# Mutating a minibinder against a Streptomyces HAMP domain-containing protein

The target is a HAMP domain-containing protein from an unclassified Streptomyces.

Target sequence: MTEAPVRNPQPARGTAEGAGRDAVGEPELRELLAGLTAVRDGDFGTRLPHQSDGLLGEIATVFNGMVDQLSSVTSEVTRVAREVGSEGALGGQAHVPGASGSWADLTESVNAMAGNLTGQVRSI

Starting binder sequence: SREELEEILEELREAIEDLEEQLDEAGKRGDFEEALRVAARGARVAAIYYLLATIAGHSPEEIERVLRRLVRAIRSANEEFEEKARRS

Predicted starting complex, target first:
């Protein structure tokens, strides 16, 4: 069991039968599981659908915002490593506007390494 | 399950540590194409770790410590490269 749902009013829930009235809908849980599985497999292209209001909608918003930043950082760093390190394309730098904290530091440290490799190649 | 998530997080931490060691070895050999590739893979593994550990409710301080250790390993490898360049 991942997380217990918080007991919140859900105005659009429309509880008809009353059986399992505390139950979170299985389709929403399956979407969350799919998003987590995709991230585990390294797929930062996946986003949770933002169709619920309430707690599940807030979770989707936070998850998608985190994945946006991580996708930008990892995509740019991977691109630079391939272009500068493997293909010899000089001058490549990762550009991640809005990266903050340790992710900005990581991006900058990769850029410093790529720049040093570029400078070494150009000086021969 | 929660136990499976914690196992995955431990595997990710171990993978990050292995990549830090690979960075150190590549830096000492002056193999900065390899160091750059390892750094990029490290960024990807750290991103997966960061998201899953955050969702699992791990402390921000614990998560940040892992990320900063990786950044430090990248910087250390780059310092080795700069040292070797000054000798040539």
């Amino acid at each position: 069991m991942t997380e217990a749902p918080v007991r919140n009013p859900q105005p659009a829930r429309g509880t008809a039968e009353g059986a399992g009235r505390d139950a979170v809908g299985e389709p929403e849980l399956r979407e969350l599981l799919a998003g987590l599985t995709a991230v585990r497999d390294g797929d930062f292209g996946t986003r949770l659908p933002h169709q619920s209001d309430g707690l599940l909608g807030e979770i989707a918003t936070v998850f998608n915002g985190m994945v946006d930043q991580l996708s930008s950082v990892t995509s740019e760093v991977t691109r630079v490593a391939r272009e500068v390190g493997s293909e010899g394309a000089l001058g490549g730098q990762a550009h991640v506007p809005g990266a903050s904290g340790s992710w900005a530091d990581l991006t900058e440290s990769v850029n410093a390494m790529a720049g040093n490799l570029t400078g070494q190649v150009r000086s021969i | 399950s929660r136990e499976e998530l914690e196992e995955i997080l431990e595997e990710l931490r171990e993978a990050i540590e292995d990549l830090e060691e690979q960075l150190d070895e590549a830096g000492k050999r002056g193999d900065f194409e390899e160091a750059l590739r390892v750094a990029a893979r490290g960024a990807r593994v750290a991103a997966i770790y960061y998201l899953l550990a955050t969702i699992a409710g791990h402390s921000p301080e614990e998560i940040e410590r892992v990320l900063r250790r990786l950044v430090r390993a990248i910087r250390s490898a780059n310092e080795e490269f700069e040292e070797k360049a000054r000798r040539s």

Every statement about binding here is inferred from predicted structures, and nothing has been measured.

## Ala46→Pro and Ile55→Leu

The starting binder is the first reference. In its second helix, Ala46 rests on target Trp103, and Ile55 on target Leu36 and Phe63. Do these mutations improve predicted affinity?

Prediction: No, affinity drops sharply. The variant has no reliable placement on the target and is discarded. Proline lacks a backbone NH and may disrupt the helix, though its effect cannot be separated from the leucine's.

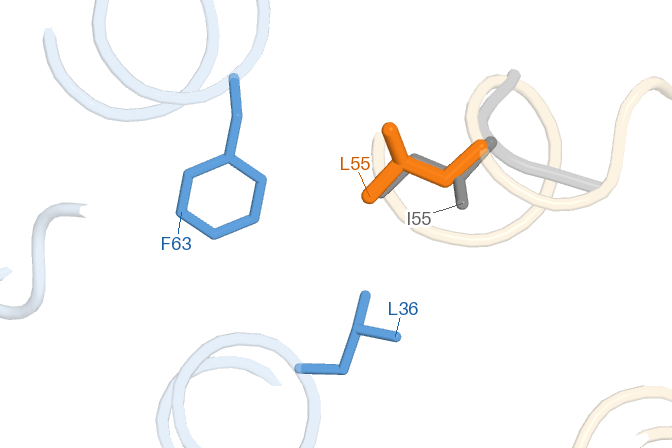
Ile55→Leu beside target Leu36 and Phe63, with the old side chain gray, the new one orange and target residues blue. Here and below, any dashes link polar atoms that lie close in one sampled model; the discussion ignores those that don't recur across predictions.

## Ile8→Ser and Ile48→Ser

Binder Ile8, in helix 1, has no stable target contact, while Ile48, in helix 2, lies against target Val39 and Arg40. True or false: the variant and the reference are predicted to bind about equally.

Prediction: False; the variant binds better and becomes the reference. Ser48 keeps both neighbors and hydrogen-bonds to the Val39 backbone. Binder Glu11 and Leu12 now reach target Arg40, Glu11 through a salt bridge, and binder Arg44 bonds to target Thr78. Smaller side chains may let the surfaces settle together.

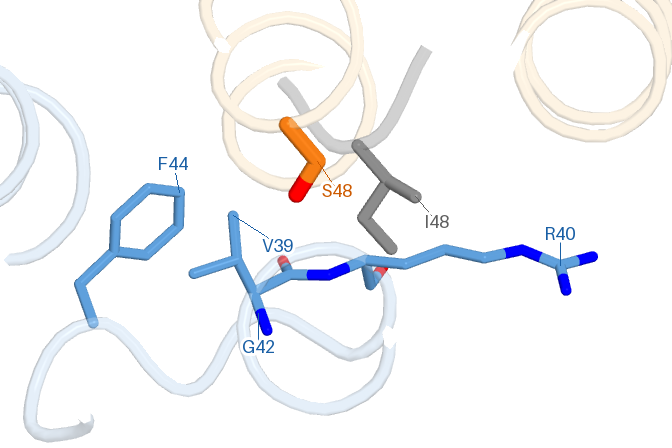
Ile48→Ser with target Val39, Arg40, Gly42 and Phe44.

## Phe32→Leu, Glu33→Arg and Phe81→Tyr

In binder helix 2, Phe32 touches target Asn116, Leu117 and Gln120, and Glu33 touches target Gly85. Phe81, in helix 3, meets target Met113. Are the mutations expected to help, hurt or be neutral?

Prediction: They help, and all three carry forward. Leu32 retains Asn116 and Leu117, while Tyr81 lies against Asn116 and Gln120. Arg33 reaches Leu117 and hydrogen-bonds to the Gly85 backbone. Better-matched polar groups may outweigh the loss of binder Glu11 and Leu12's contacts with target Arg40.

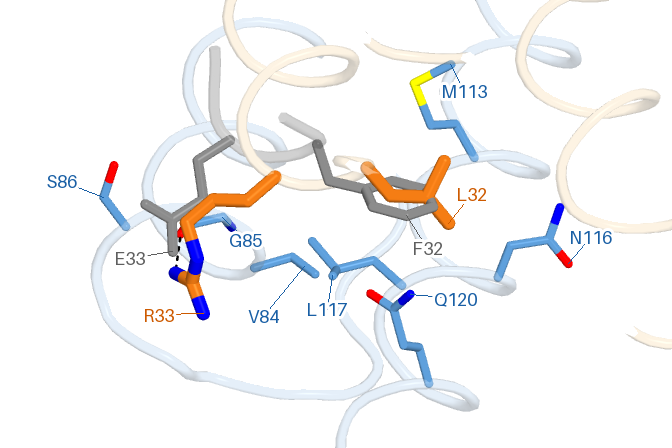
Phe32→Leu and Glu33→Arg near target Gly85, Asn116, Leu117 and Gln120.

## Leu23→Lys and Tyr81→His

Binder Leu23, in helix 1, grazes target Met113, and Tyr81 covers target Asn116 and Gln120. Does predicted affinity rise?

Prediction: No, it drops, so the reference stays. Lys23 makes no lasting contact, and His81 keeps only Asn116. Binder Asn78 and Glu82 lose their hydrogen bonds to that residue, and binder Ala43 leaves target Leu106. The interface may loosen here, but either mutation could be responsible.

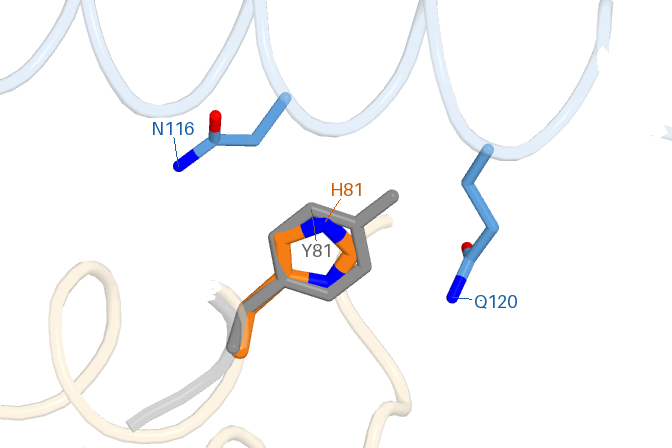
Tyr81→His with target Asn116 and Gln120.

## Leu32→Thr and Leu67→Met

Binder Leu32 contacts target Asn116 and Leu117, while Leu67, in helix 3, contacts target Ser102 and Trp103. True or false: predicted binding stays about the same.

Prediction: True, and the reference is retained. Met67, a similar hydrophobic residue, keeps both partners, whereas Thr32 keeps only Leu117. Binder Asn78 and Glu82 again lose their bonds to Asn116, so that loss alone probably does not explain the previous variant's decline.

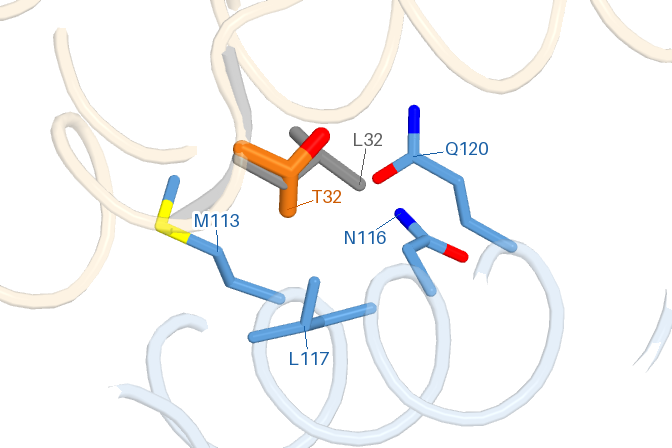
Leu32→Thr among target Met113, Asn116, Leu117 and Gln120.

## Tyr50→His and Leu67→Ile

Tyr50, in binder helix 2, sits against target Leu70 and Trp103, and binder Leu67 against target Ser102 and Trp103. Is the computed effect helpful, harmful or neutral?

Prediction: Neutral, and neither mutation is kept. Both new residues preserve these contacts, and His50 adds a hydrogen bond to Trp103. Binder Ala46 and Leu70 pick up target Trp103 and Leu106, respectively. The patch seems to accept similar shapes without rewarding the extra contacts.

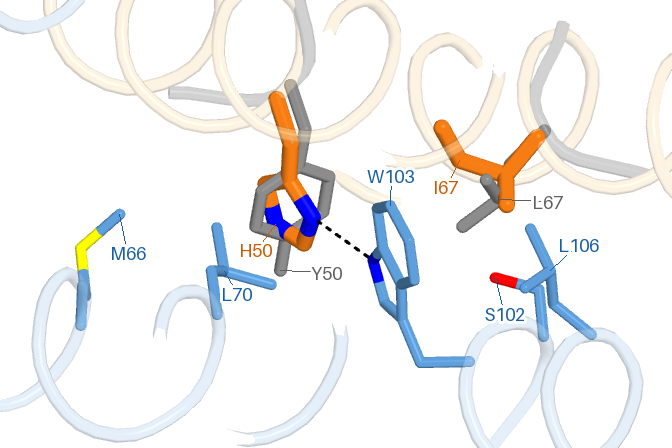
Tyr50→His and Leu67→Ile around target Leu70, Ser102 and Trp103.

## Arg44→Lys and Ile55→Val

In binder helix 2, Arg44 touches target Thr74 and hydrogen-bonds to target Thr78, while Ile55 touches target Leu36. Does modelled affinity improve?

Prediction: Yes, and this variant becomes the reference. Lys44 keeps Thr74 but gives up the hydrogen bond, and Val55 still meets Leu36. The contacts do not explain the gain.

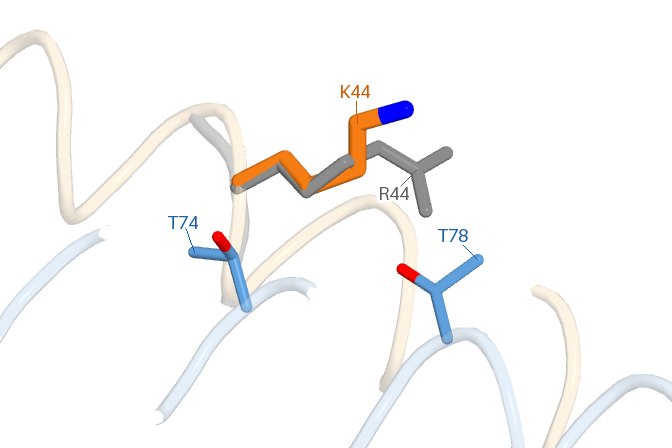
Arg44→Lys beside target Thr74 and Thr78.

## Arg33→Lys, Lys44→Arg and Ala47→Ser

Along binder helix 2, Arg33 bonds to the backbone of target Gly85, Lys44 touches target Thr74, and Ala47 faces target Phe44 and Leu70. True or false: the variant is expected to bind about as well as the reference.

Prediction: True, so the reference stands. Lys33 touches Gly85 and Leu117 without the hydrogen bond, while Arg44 gains one to the backbone of target Gly42. Ser47 keeps alanine's neighbors. Preserving charge and approximate size probably explains the tolerance.

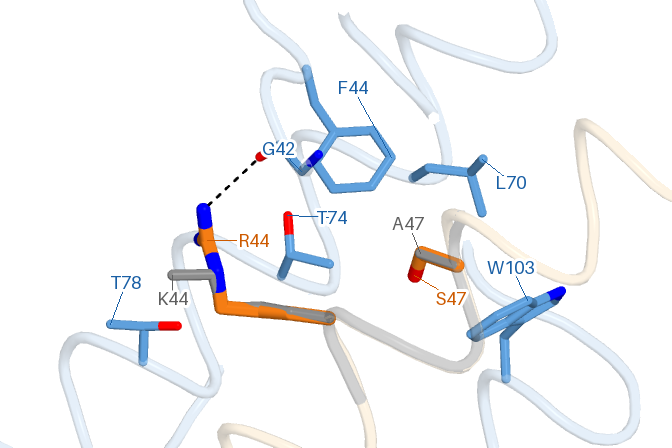
Ala47→Ser and Lys44→Arg with target Gly42, Phe44, Leu70 and Thr74.

## Glu64→Leu and Glu82→Tyr

In binder helix 3, Glu64 hydrogen-bonds to target Ser102, and Glu82 to target Asn116. Are the mutations predicted to help, hurt or do neither?

Prediction: They hurt and are dropped. Leu64 and Tyr82 only brush those partners. Binder Asn78 also loses its bond to the backbone of target Ser109, although binder Arg37 gains one to target Ser86. These polar sites probably suit a carboxylate better than a largely nonpolar side chain.

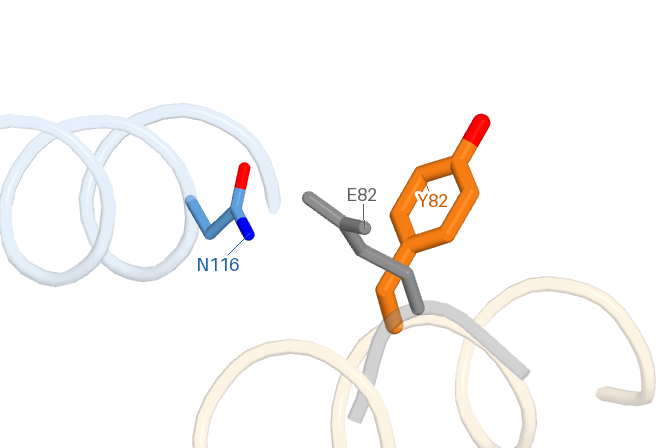
Glu82→Tyr next to target Asn116.

## Leu32→Lys and Ala47→Ser

Binder Leu32 lies on target Asn116 and Leu117, and binder Ala47 on target Phe44 and Leu70. Does the pair raise predicted affinity?

Prediction: No, affinity falls, and the reference is unchanged. Ser47 keeps its neighbors, but Lys32 holds only Leu117. Binder Tyr81 leaves target Asn116 and binder Asn78 loses its bond to target Ser109, while binder Arg33 gains one to the backbone of target Val84. Since Ser47 appeared in a neutral variant, a charge beside hydrophobic Leu117 is the likelier problem.

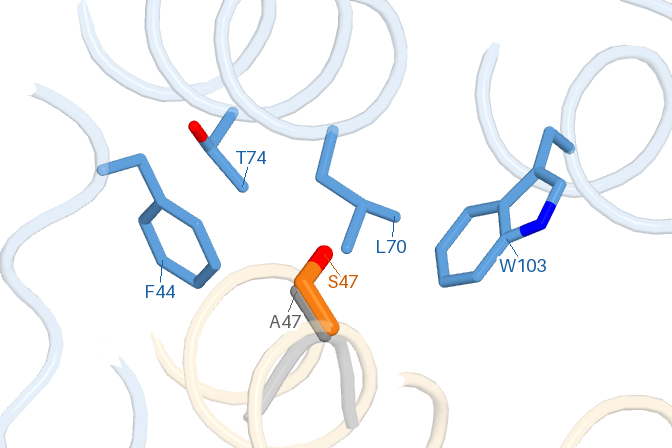
Ala47→Ser amid target Phe44, Leu70, Thr74 and Trp103.

## Arg37→Lys, Ala40→Arg and Ala43→Gln

In binder helix 2, Arg37 skims target Ser86, Ala40 sits on target Val77, and Ala43 on target Leu106. True or false: computed binding is about unchanged.

Prediction: False; the variant binds far worse and is set aside. No dependable binding arrangement emerges. Long polar side chains probably cannot fit where the alanines meet hydrophobic residues, although no mutation is tested alone.

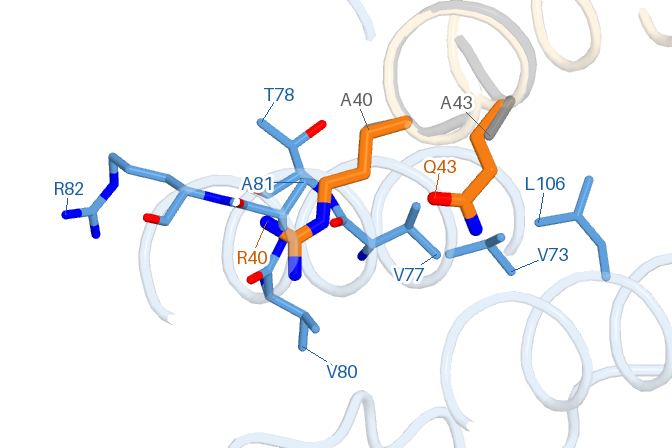
Ala43→Gln and Ala40→Arg, overlaid on the reference's pose, near target Val77, Ala81 and Leu106.

## Lys44→Phe and Asn78→Val

Binder Lys44 touches target Thr74. Asn78, in helix 3, rests on target Ala112 and Met113 and hydrogen-bonds to target Asn116 and the Ser109 backbone. Should the mutations be expected to help, hurt or be neutral?

Prediction: They hurt greatly, and neither is kept. The new phenylalanine contacts target Phe44, Thr74 and Thr78, while binder Tyr50 loses target Met66. Val78 retains Ala112 and Met113, but its side chain cannot hydrogen-bond. Unpartnered polar groups on the target may be the cost, perhaps with crowding from the ring.

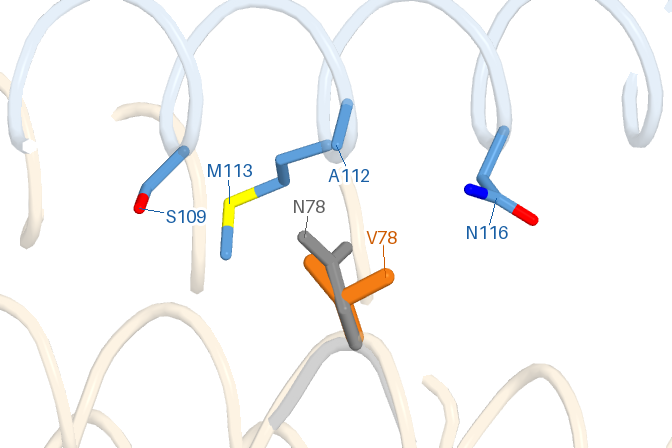
Asn78→Val with target Ser109, Ala112, Met113 and Asn116.

## Ala47→Ile and Tyr50→Phe

Binder Ala47 faces target Phe44 and Leu70, and binder Tyr50 spans target Met66, Leu70 and Trp103. Is affinity predicted to improve?

Prediction: No, it drops, and the reference remains. Ile47 additionally reaches target Val73, Thr74 and Trp103, but Phe50 loses Met66, and binder Leu51 trades target Phe63 for Phe44. The branched isoleucine may push the helix out of place, though the missing tyrosine hydroxyl could also matter.

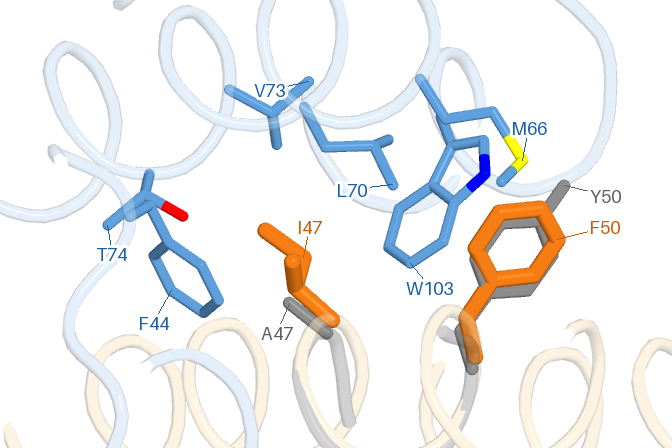
Ala47→Ile and Tyr50→Phe against target Phe44, Met66, Leu70 and Trp103.

## Leu52→Phe and Tyr81→Leu

Leu52, in binder helix 2, touches target Leu36 and Arg40, while binder Tyr81 covers target Asn116 and Gln120. True or false: variant and reference have similar modelled affinity.

Prediction: True, and the reference is kept. Phe52 holds the same neighbors, suggesting room for a ring. Leu81 only grazes its partners, and hydrogen bonds from binder Asn78 to target Ser109 and binder Glu82 to target Asn116 disappear. New contacts, including binder Ala85 with Gln120, may compensate.

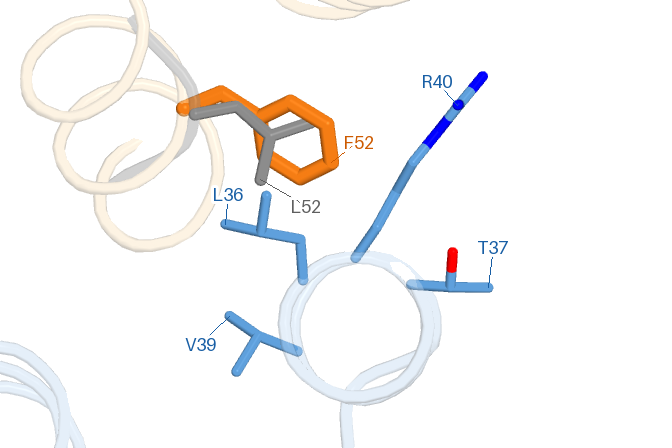
Leu52→Phe near target Leu36, Val39 and Arg40.

## Glu4→Ala and Arg68→Gln

Binder Glu4, in helix 1, has no regular target partner, and Arg68, in helix 3, just reaches target Ser102. Is the predicted effect helpful, harmful or neutral?

Prediction: Helpful, making this variant the reference. Ala4 stays clear of the target, while Gln68 hydrogen-bonds to target Ser102 and Asp105. An amide can both donate and accept hydrogen bonds, which plausibly suits this site, though Ala4 may contribute indirectly.

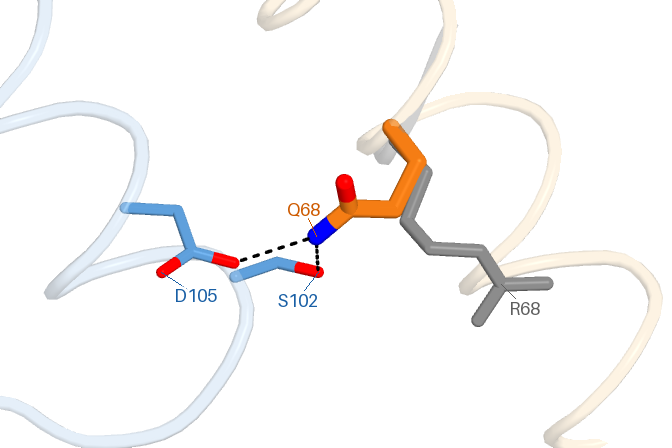
Arg68→Gln with target Ser102 and Asp105.

## Ala47→Trp and Val55→Phe

Binder Ala47 contacts target Phe44 and Leu70, and binder Val55 contacts target Leu36. Do these mutations increase computed affinity?

Prediction: No, it falls steeply, and both are dropped. Trp47 adds target Val67 and Thr74 to its neighbors, and Phe55 adds target Ile59 and Phe63. Despite the extra contacts, the rings probably overfill a close-fitting interface, consistent with the decline of the Ile47 variant.

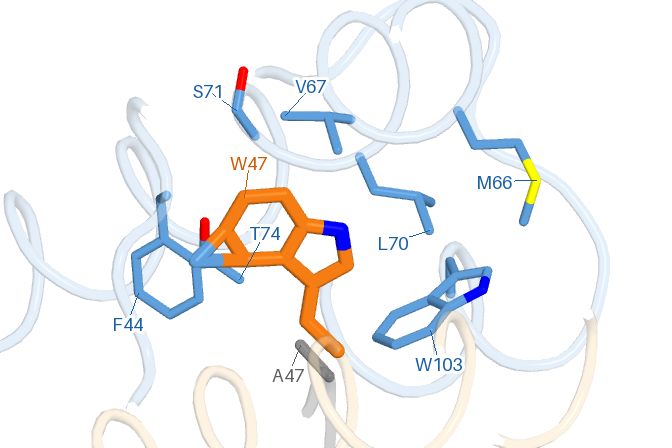
Ala47→Trp among target Phe44, Val67, Leu70 and Thr74.

## What this target wants from a binder

The best design carries Glu4→Ala, Ile8→Ser, Phe32→Leu, Glu33→Arg, Arg44→Lys, Ile48→Ser, Ile55→Val, Arg68→Gln and Phe81→Tyr. It is predicted to bind far better than the start, with a confidently modelled interface.

Final binder sequence: SREALEESLEELREAIEDLEEQLDEAGKRGDLREALRVAARGAKVAASYYLLATVAGHSPEEIERVLQRLVRAIRSANEEYEEKARRS

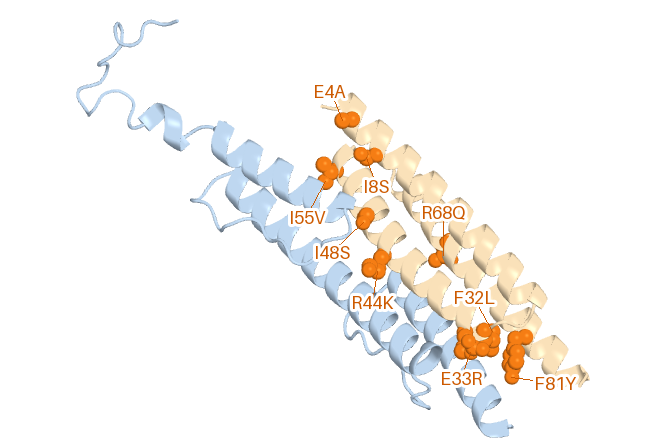
The final complex, with the target pale blue, the binder pale orange and side chains that differ from the start as orange spheres.

The predictions favor a largely hydrophobic face on binder helix 2. Leu36 meets target Ala81, Val84, Met113 and Ala114, while Tyr50 and Leu51 cover the patch around target Met66 and Leu70. Binder positions 40, 43 and 47 appear to need small side chains. The best design also has serine at 48 for the target Val39 backbone, valine at 55, leucine at 32 and basic residues at 33 and 44.

On binder helix 3, the predictions favor a hydrophobic residue at 67 beside target Trp103, flanked by hydrogen-bonding groups. Glu64 and Gln68 serve target Ser102, with Gln68 also reaching Asp105, while Asn78 and Glu82 serve target Asn116, with Tyr81 alongside.

The predictions argue against proline within helix 2, bulk at binder positions 40, 43 and 47, lysine at 32, and nonpolar replacements for helix 3's hydrogen-bonding residues. Because the mutations come in groups, these single-position preferences remain inferences.